# Designing a minibinder against a Pseudonocardia PE family protein

The target is a PE family protein from Pseudonocardia.

Target sequence: MPGQFPPATLRIELSSIPTVRAAFDDALAELRPHLVRLRQDGYIPEPWLGDPISAEVAGTYNRKVMDAPDGPYAAMVALEAELLRIRDALQAMEDDYRRTEGENAALWGRA

Starting binder sequence: SPEAVEMLEEMLSFPQHNKDPREITKYFTASLEKVPPEESLFRSMIKVLIAIAKVAIGMPDPEPIYDMIKKLIRAAILLYSA

The predicted pose of the binder on its target:
Amino acid sequence: MPGQFPPATLRIELSSIPTVRAAFDDALAELRPHLVRLRQDGYIPEPWLGDPISAEVAGTYNRKVMDAPDGPYAAMVALEAELLRIRDALQAMEDDYRRTEGENAALWGRA
Amino acid sequence: SPEAVEMLEEMLSFPQHNKDPREITKYFTASLEKVPPEESLFRSMIKVLIAIAKVAIGMPDPEPIYDMIKKLIRAAILLYSA
């Protein structure tokens, strides 16, 4: 079944891949301290909320935020996984193009 | 890819005019539905943006989240500008 969107493979600018990977690395670097803190403390993601939730509701907070499969902690874990997936795909694309270019140059080279 | 860049530019501008993360999530989800399933990398980038917008739901100050969205959309525009 062909797609309804114009050409199935969108063109990309290979020379931009290192810059794009750096942007995704920056996003990972901003995310990971929040994940570490959430895993250790089991509380709100302090840098992003600014104010702690009262201790009286801490148990309810943890169930809704940390344990719920559709809660904010699960969303941050999924976000980290997607960021890594994209970064790895960009690395693989650059590696494949460089490898193919080297093989073509060696194949067509003479002398 | 002018079609990808056009969509990404619309996605970049929407949060400048509407700061409700629920509305941003709906807008990015609608954008994802327009992208064919075989464009797996482009779809993954939009899925990341949706996940980031969802993290902003309920935050008292979501501006750091909006900054992350802008940076990643600009990176995607750079990638697809060929």

All structures and effects on binding described here are computed, not measured.

## Helix 3 and the loop before it

What happens when S44R and V48A are made together in the binder's helix 3? Ser44 rests against the target's Ile86, and Val48 sits among the target's Leu79, Glu82, Leu83 and Ile86.

Prediction: The variant ranks far higher than the start and becomes the incumbent, the design on which further mutations are made. Arg44 forms a salt bridge with the target's Glu82 and lies against its Ile86 and like-charged Arg85. Ala48 only grazes the valine's former partners, and the binder's Val55 gains contact with target Leu79. A smaller residue at 48 may let the helices settle together, but neither mutation can be credited alone.

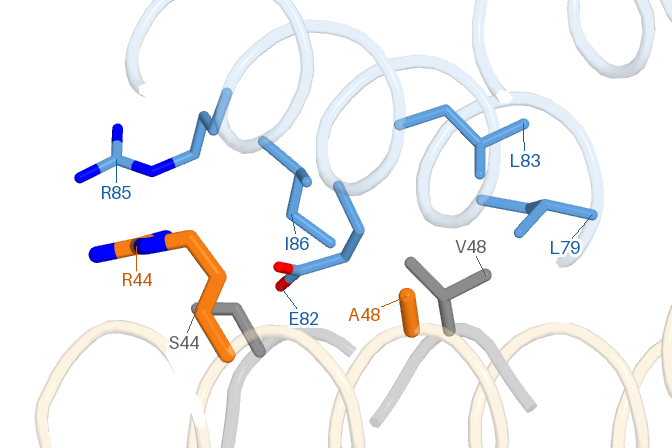
S44R and V48A beside target Leu79, Glu82, Leu83, Arg85 and Ile86, with old side chains in gray, new ones in orange and target residues in blue. These views use one predicted model apiece and draw its polar contacts as dashes; some don't hold up in repeat predictions, and the text doesn't count them.

Further along helix 3, Ile52 touches the target's Leu79. What does an aromatic ring do here, in I52F?

Prediction: The ranking hardly moves, and the incumbent keeps Ile52. Phe52 reaches target Leu83 as well as Leu79, so there seems to be room for a ring but little reward for it.

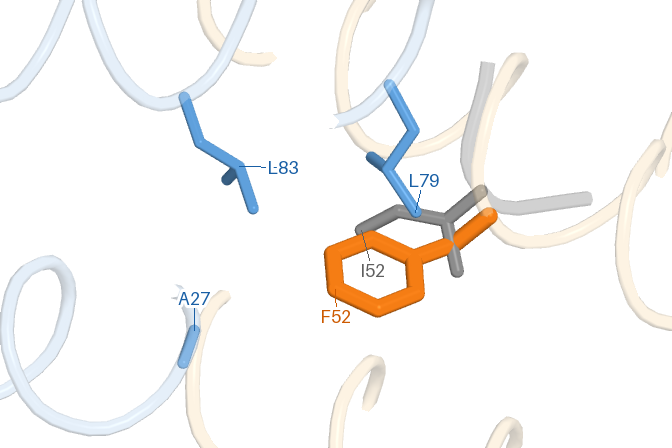
I52F with target Ala27, Leu79 and Leu83.

The binder's Leu41, early in helix 3, lies against the target's Met93. How does L41W fare?

Prediction: This mutation is predicted to destabilize the complex greatly and is dropped. The variant cannot be placed reliably on the target, so its contacts are unknown. Tryptophan may be a poor match for a space that fits leucine.

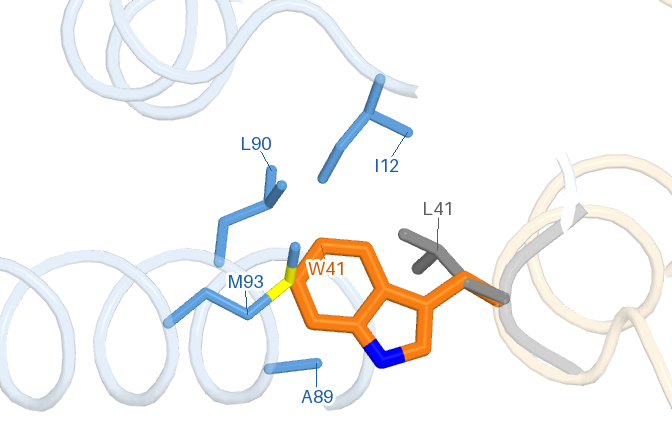
L41W, laid onto the incumbent's pose, with target Ile12, Ala89, Leu90 and Met93.

In the preceding binder loop, Glu39 touches the target's Thr9 and Leu10 and hydrogen-bonds to their backbone, while the binder's Arg44 pairs with target Glu82. What follows from combining E39F and R44H?

Prediction: The pair ranks far lower, and neither mutation is kept. Phe39 touches target Phe5, Ala8, Thr9 and Leu10 but loses the backbone hydrogen bonds, and His44 replaces the salt bridge to target Glu82 with a hydrogen bond. Other contacts shift along helix 3. The lost backbone bonds are a plausible cause, although the two mutations are not separated.

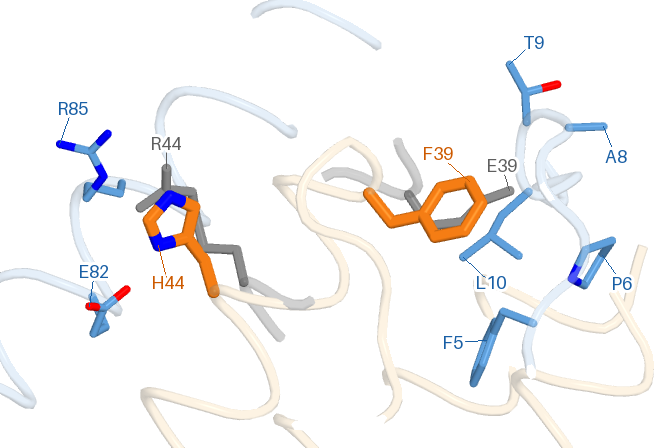
E39F and R44H with target Phe5, Ala8, Thr9, Leu10, Glu82 and Arg85.

How does the complex respond to L41H, which puts a polar ring where the binder's leucine meets target Met93?

Prediction: A large destabilization is predicted, and Leu41 stays. No trustworthy bound arrangement emerges. Histidine probably reproduces neither the shape nor the hydrophobic surface that leucine offers the methionine.

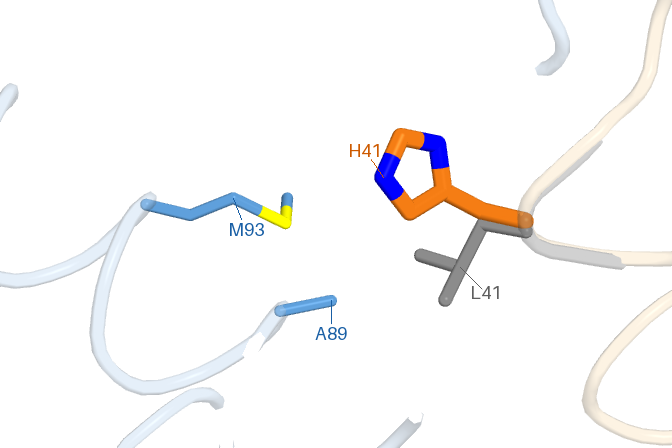
L41H, laid onto the incumbent's pose, with target Ala89 and Met93.

E39N exchanges the binder glutamate that bonds to the backbone of target Thr9 and Leu10 for a shorter, neutral amide. Where does this variant rank?

Prediction: It ranks far below the incumbent and is set aside. Asn39 still touches target Leu10, but the hydrogen bonds and the contact with Thr9 are gone. Backbone NH groups are good partners for a carboxylate, and asparagine likely lacks the reach or charge to engage them here.

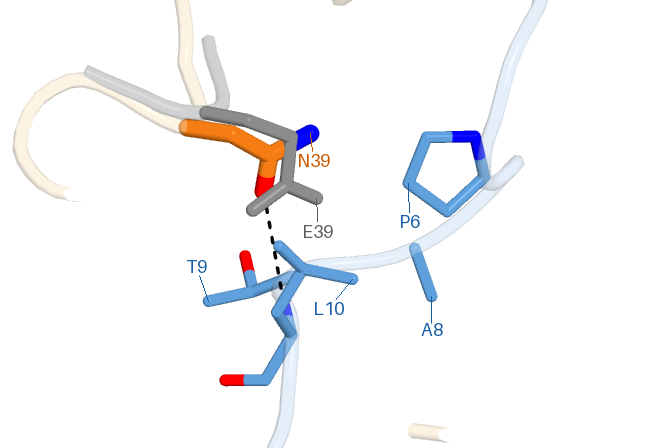
E39N with target Pro6, Ala8, Thr9 and Leu10.

What about L41V, which offers target Met93 a smaller hydrophobic side chain in place of the binder's leucine?

Prediction: Valine ranks far lower and is not kept. Again, the binder's placement is too uncertain to read contacts from. With larger, polar and smaller replacements all faring badly, the position appears to depend on leucine's particular length and shape.

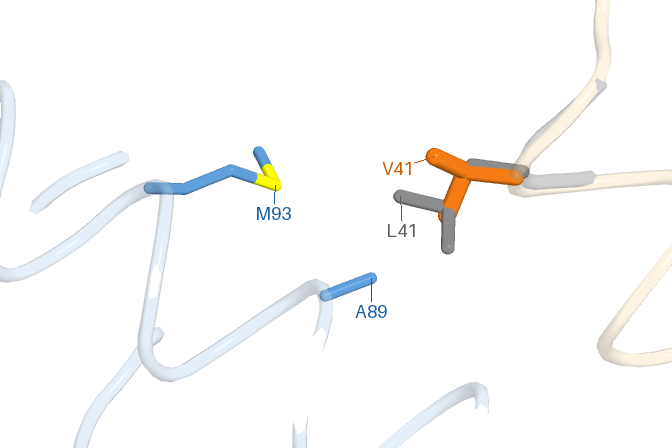
L41V, laid onto the incumbent's pose, with target Ala89 and Met93.

Ala51, on the binder's helix 3, touches the target's Leu79. What is the effect of lengthening it with A51L?

Prediction: The mutation is predicted to stabilize the complex, and it joins S44R and V48A in a new incumbent. Leu51 spreads across target Ala78, Leu79 and Glu82, although the binder's Val55 loses its contact with that leucine. Covering more of the target helix with a nonpolar side chain probably accounts for the gain.

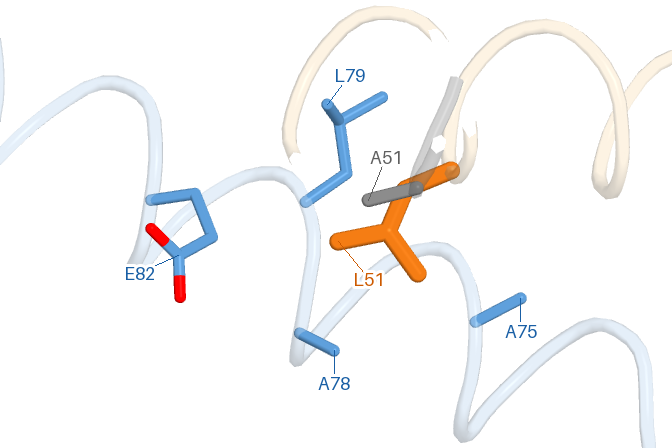
A51L with target Ala75, Ala78, Leu79 and Glu82.

## The chain ends and helix 4

In the binder's helix 1, Ala4 only brushes the target's Leu10. What does A4E do?

Prediction: The variant ranks far lower, so Ala4 remains. There is no dependable model of the complex to explain why. One possibility is that a longer, charged side chain cannot be accommodated beside the hydrophobic target leucine. A light contact does not mean that a position is free to change.

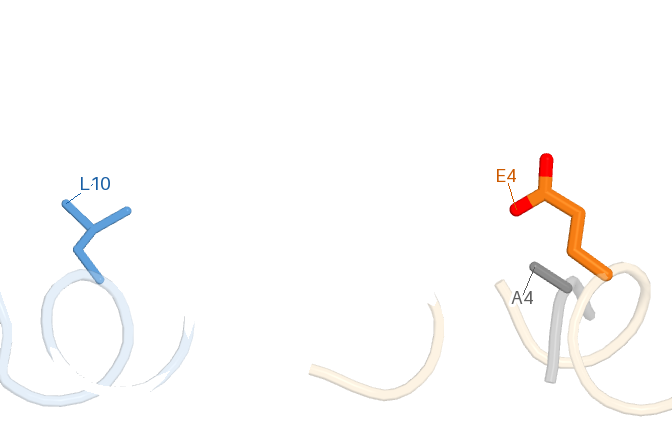
A4E with target Leu10.

At the binder's other end, Leu78 in helix 4 rests on target Ser16 and Thr19, and the terminal Ala82 lies along target Arg11, Ile12 and Glu13. How do L78P and A82P perform together?

Prediction: They are predicted to destabilize the complex severely, and both are discarded. Pro78 makes only glancing contact with target Glu13 and Ser16, and Pro82 has no lasting partner. The binder's Ser1 also loses its hydrogen bond to the backbone of target Arg11. Proline restricts the backbone and lacks an amide hydrogen, so either mutation could distort this end of the binder.

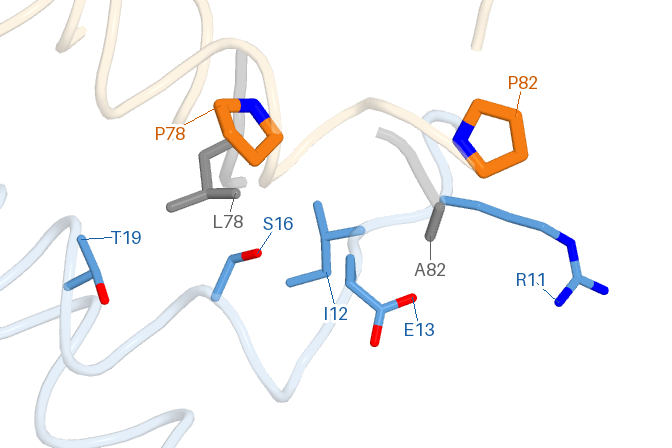
L78P and A82P with target Arg11, Ile12, Glu13, Ser16 and Thr19.

Earlier in helix 4, Met68 meets the target's Ala27 and Glu30. Where does M68F land?

Prediction: It ranks about level with the incumbent, which retains Met68. Phe68 touches the same target residues, while the binder's Ala75 loses contact with target Val20. Either hydrophobic side chain seems able to cover this patch.

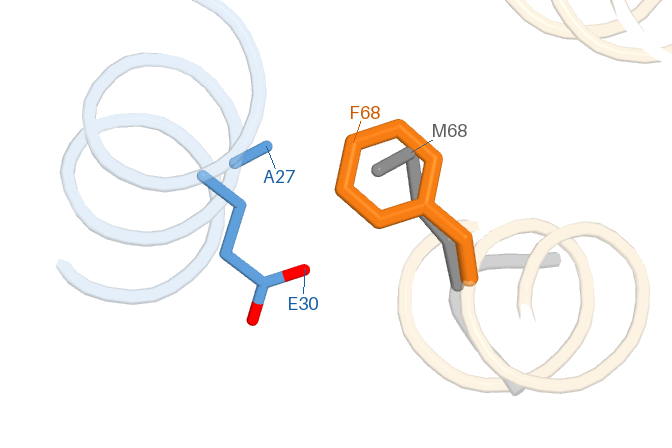
M68F with target Ala27 and Glu30.

## Charged side chains at the interface

The binder's Arg44 forms a salt bridge with target Glu82 and lies against target Arg85 and Ile86. What happens when R44D reverses its charge?

Prediction: The variant ranks higher and takes over as the incumbent. Asp44 touches target Glu82 and Ile86, and the binder's Ala4 settles against target Leu10. The contacts do not readily explain the gain, since a salt bridge gives way to neighboring negative charges. Removing a positive charge from beside target Arg85 may compensate. In any case, the salt bridge appears dispensable.

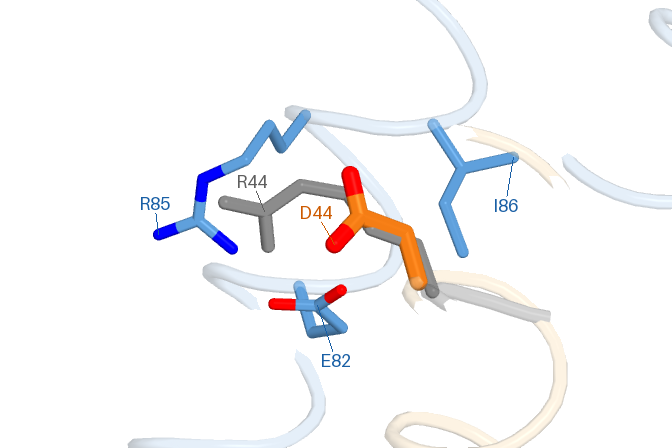
R44D with target Glu82, Arg85 and Ile86.

E39R reverses another binder charge, at the glutamate that hydrogen-bonds to the backbone of target Thr9 and Leu10. How does it compare?

Prediction: This reversal is predicted to destabilize the complex greatly, and Glu39 is retained. Arg39 touches target Leu10 and bonds to the backbone of target Pro7, but the original hydrogen bonds disappear, as does the contact between binder Ala4 and target Leu10. Phenylalanine, asparagine and arginine all lose the same bonds, which suggests that the target loop needs a well-placed acceptor.

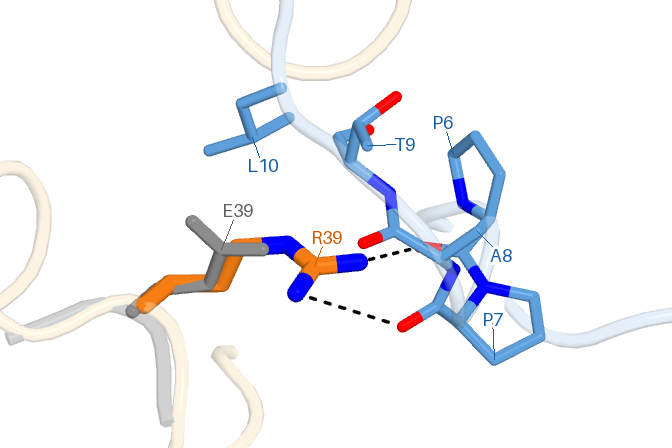
E39R with target Pro6, Pro7, Ala8, Thr9 and Leu10.

## The hydrophobic face and the binder's tail

The binder's Ala75, in helix 4, sits against target Val20. What comes of the longer, polar side chain in A75Q?

Prediction: The ranking is essentially unchanged, and the alanine stays. Gln75 reaches target Ala23 in addition to Val20, while the binder's Leu78 loses contact with target Thr19. The gain and loss may offset each other.

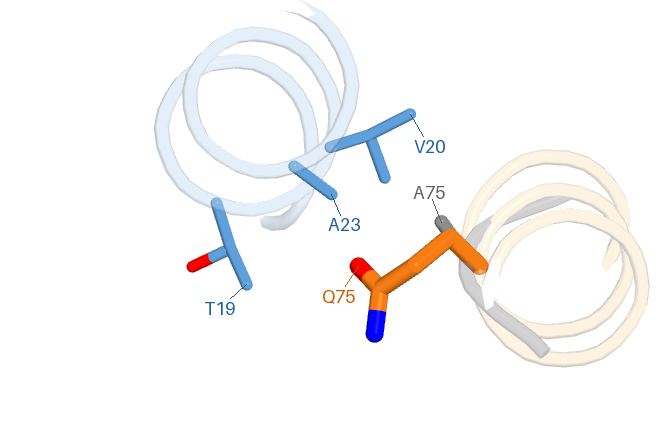
A75Q with target Thr19, Val20 and Ala23.

The binder's Ala82 lies along target Arg11, Ile12 and Glu13, and its backbone hydrogen-bonds to that arginine. What does A82L bring?

Prediction: The variant ranks lower and is not carried forward. Leu82 still touches target Ile12 and Glu13 but loses both the contact and the hydrogen bond with Arg11. A small residue probably lets the tail lie closer to the target loop.

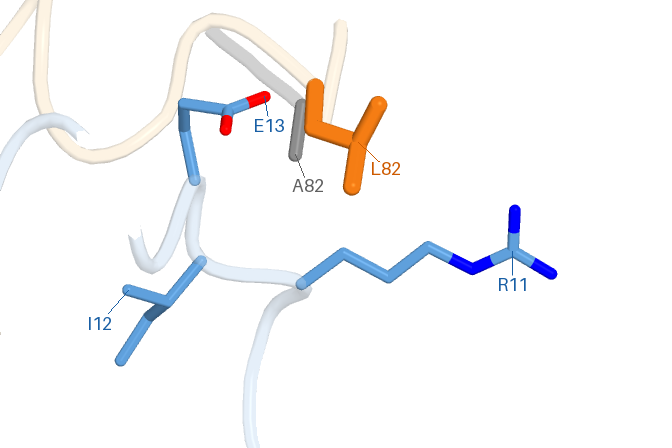
A82L with target Arg11, Ile12 and Glu13.

Met45 in the binder's helix 3 nestles among target Phe24, Ile86 and Leu90, while binder Ala75 touches target Val20. What is the result of pairing M45Q with A75L?

Prediction: The pair ranks far lower, leaving the incumbent in place. Gln45 keeps only target Ile86, and Leu75 touches target Val20 and Ala23. On helix 4, Met68 loses target Ala27, and Leu72 loses target Ala23 and Ala27. A polar amide may suit the hydrophobic cluster poorly, or the added leucine may displace helix 4. The tolerance of A75Q points toward M45Q as the cause, but does not isolate it.

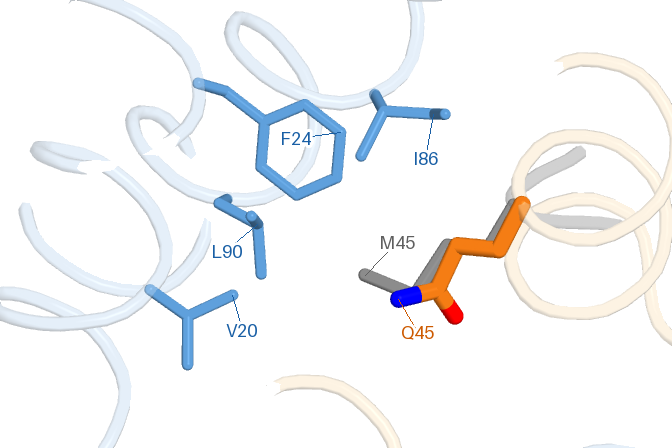
M45Q with target Val20, Phe24, Ile86 and Leu90.

## The whole interface

The best design overall carries S44D, V48A and A51L, and it ranks far higher than the start, with a confidently predicted interface.

Final binder sequence: SPEAVEMLEEMLSFPQHNKDPREITKYFTASLEKVPPEESLFRDMIKALILIAKVAIGMPDPEPIYDMIKKLIRAAILLYSA

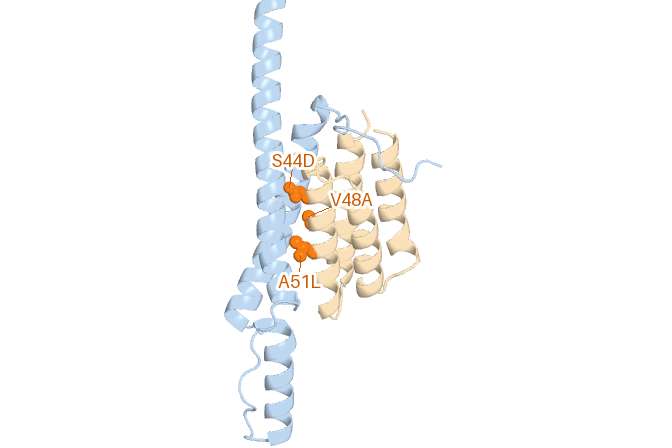
The final complex, with the target in pale blue, the binder in pale orange and the side chains that differ from the start as orange spheres.

Against the target's helices, the predictions favor a closely fitted hydrophobic face on binder helix 3: leucine at 41 against target Met93, and leucine at 51 across target Ala78, Leu79 and Glu82. Methionine at 45 and alanine at 48 also belong to the favored design, though their evidence comes from paired mutations. At binder position 44, aspartate is preferred to arginine. Phenylalanine at 52 or 68, or glutamine at 75, is tolerated without predicted benefit.

Along the target's loop, the predictions favor glutamate at binder position 39, bonding to the backbone of target Thr9 and Leu10, and small alanines at binder positions 4 and 82. They argue against replacing the binder's Leu41 or Glu39, placing glutamate at 4, enlarging residue 82, or introducing prolines at 78 and 82 together.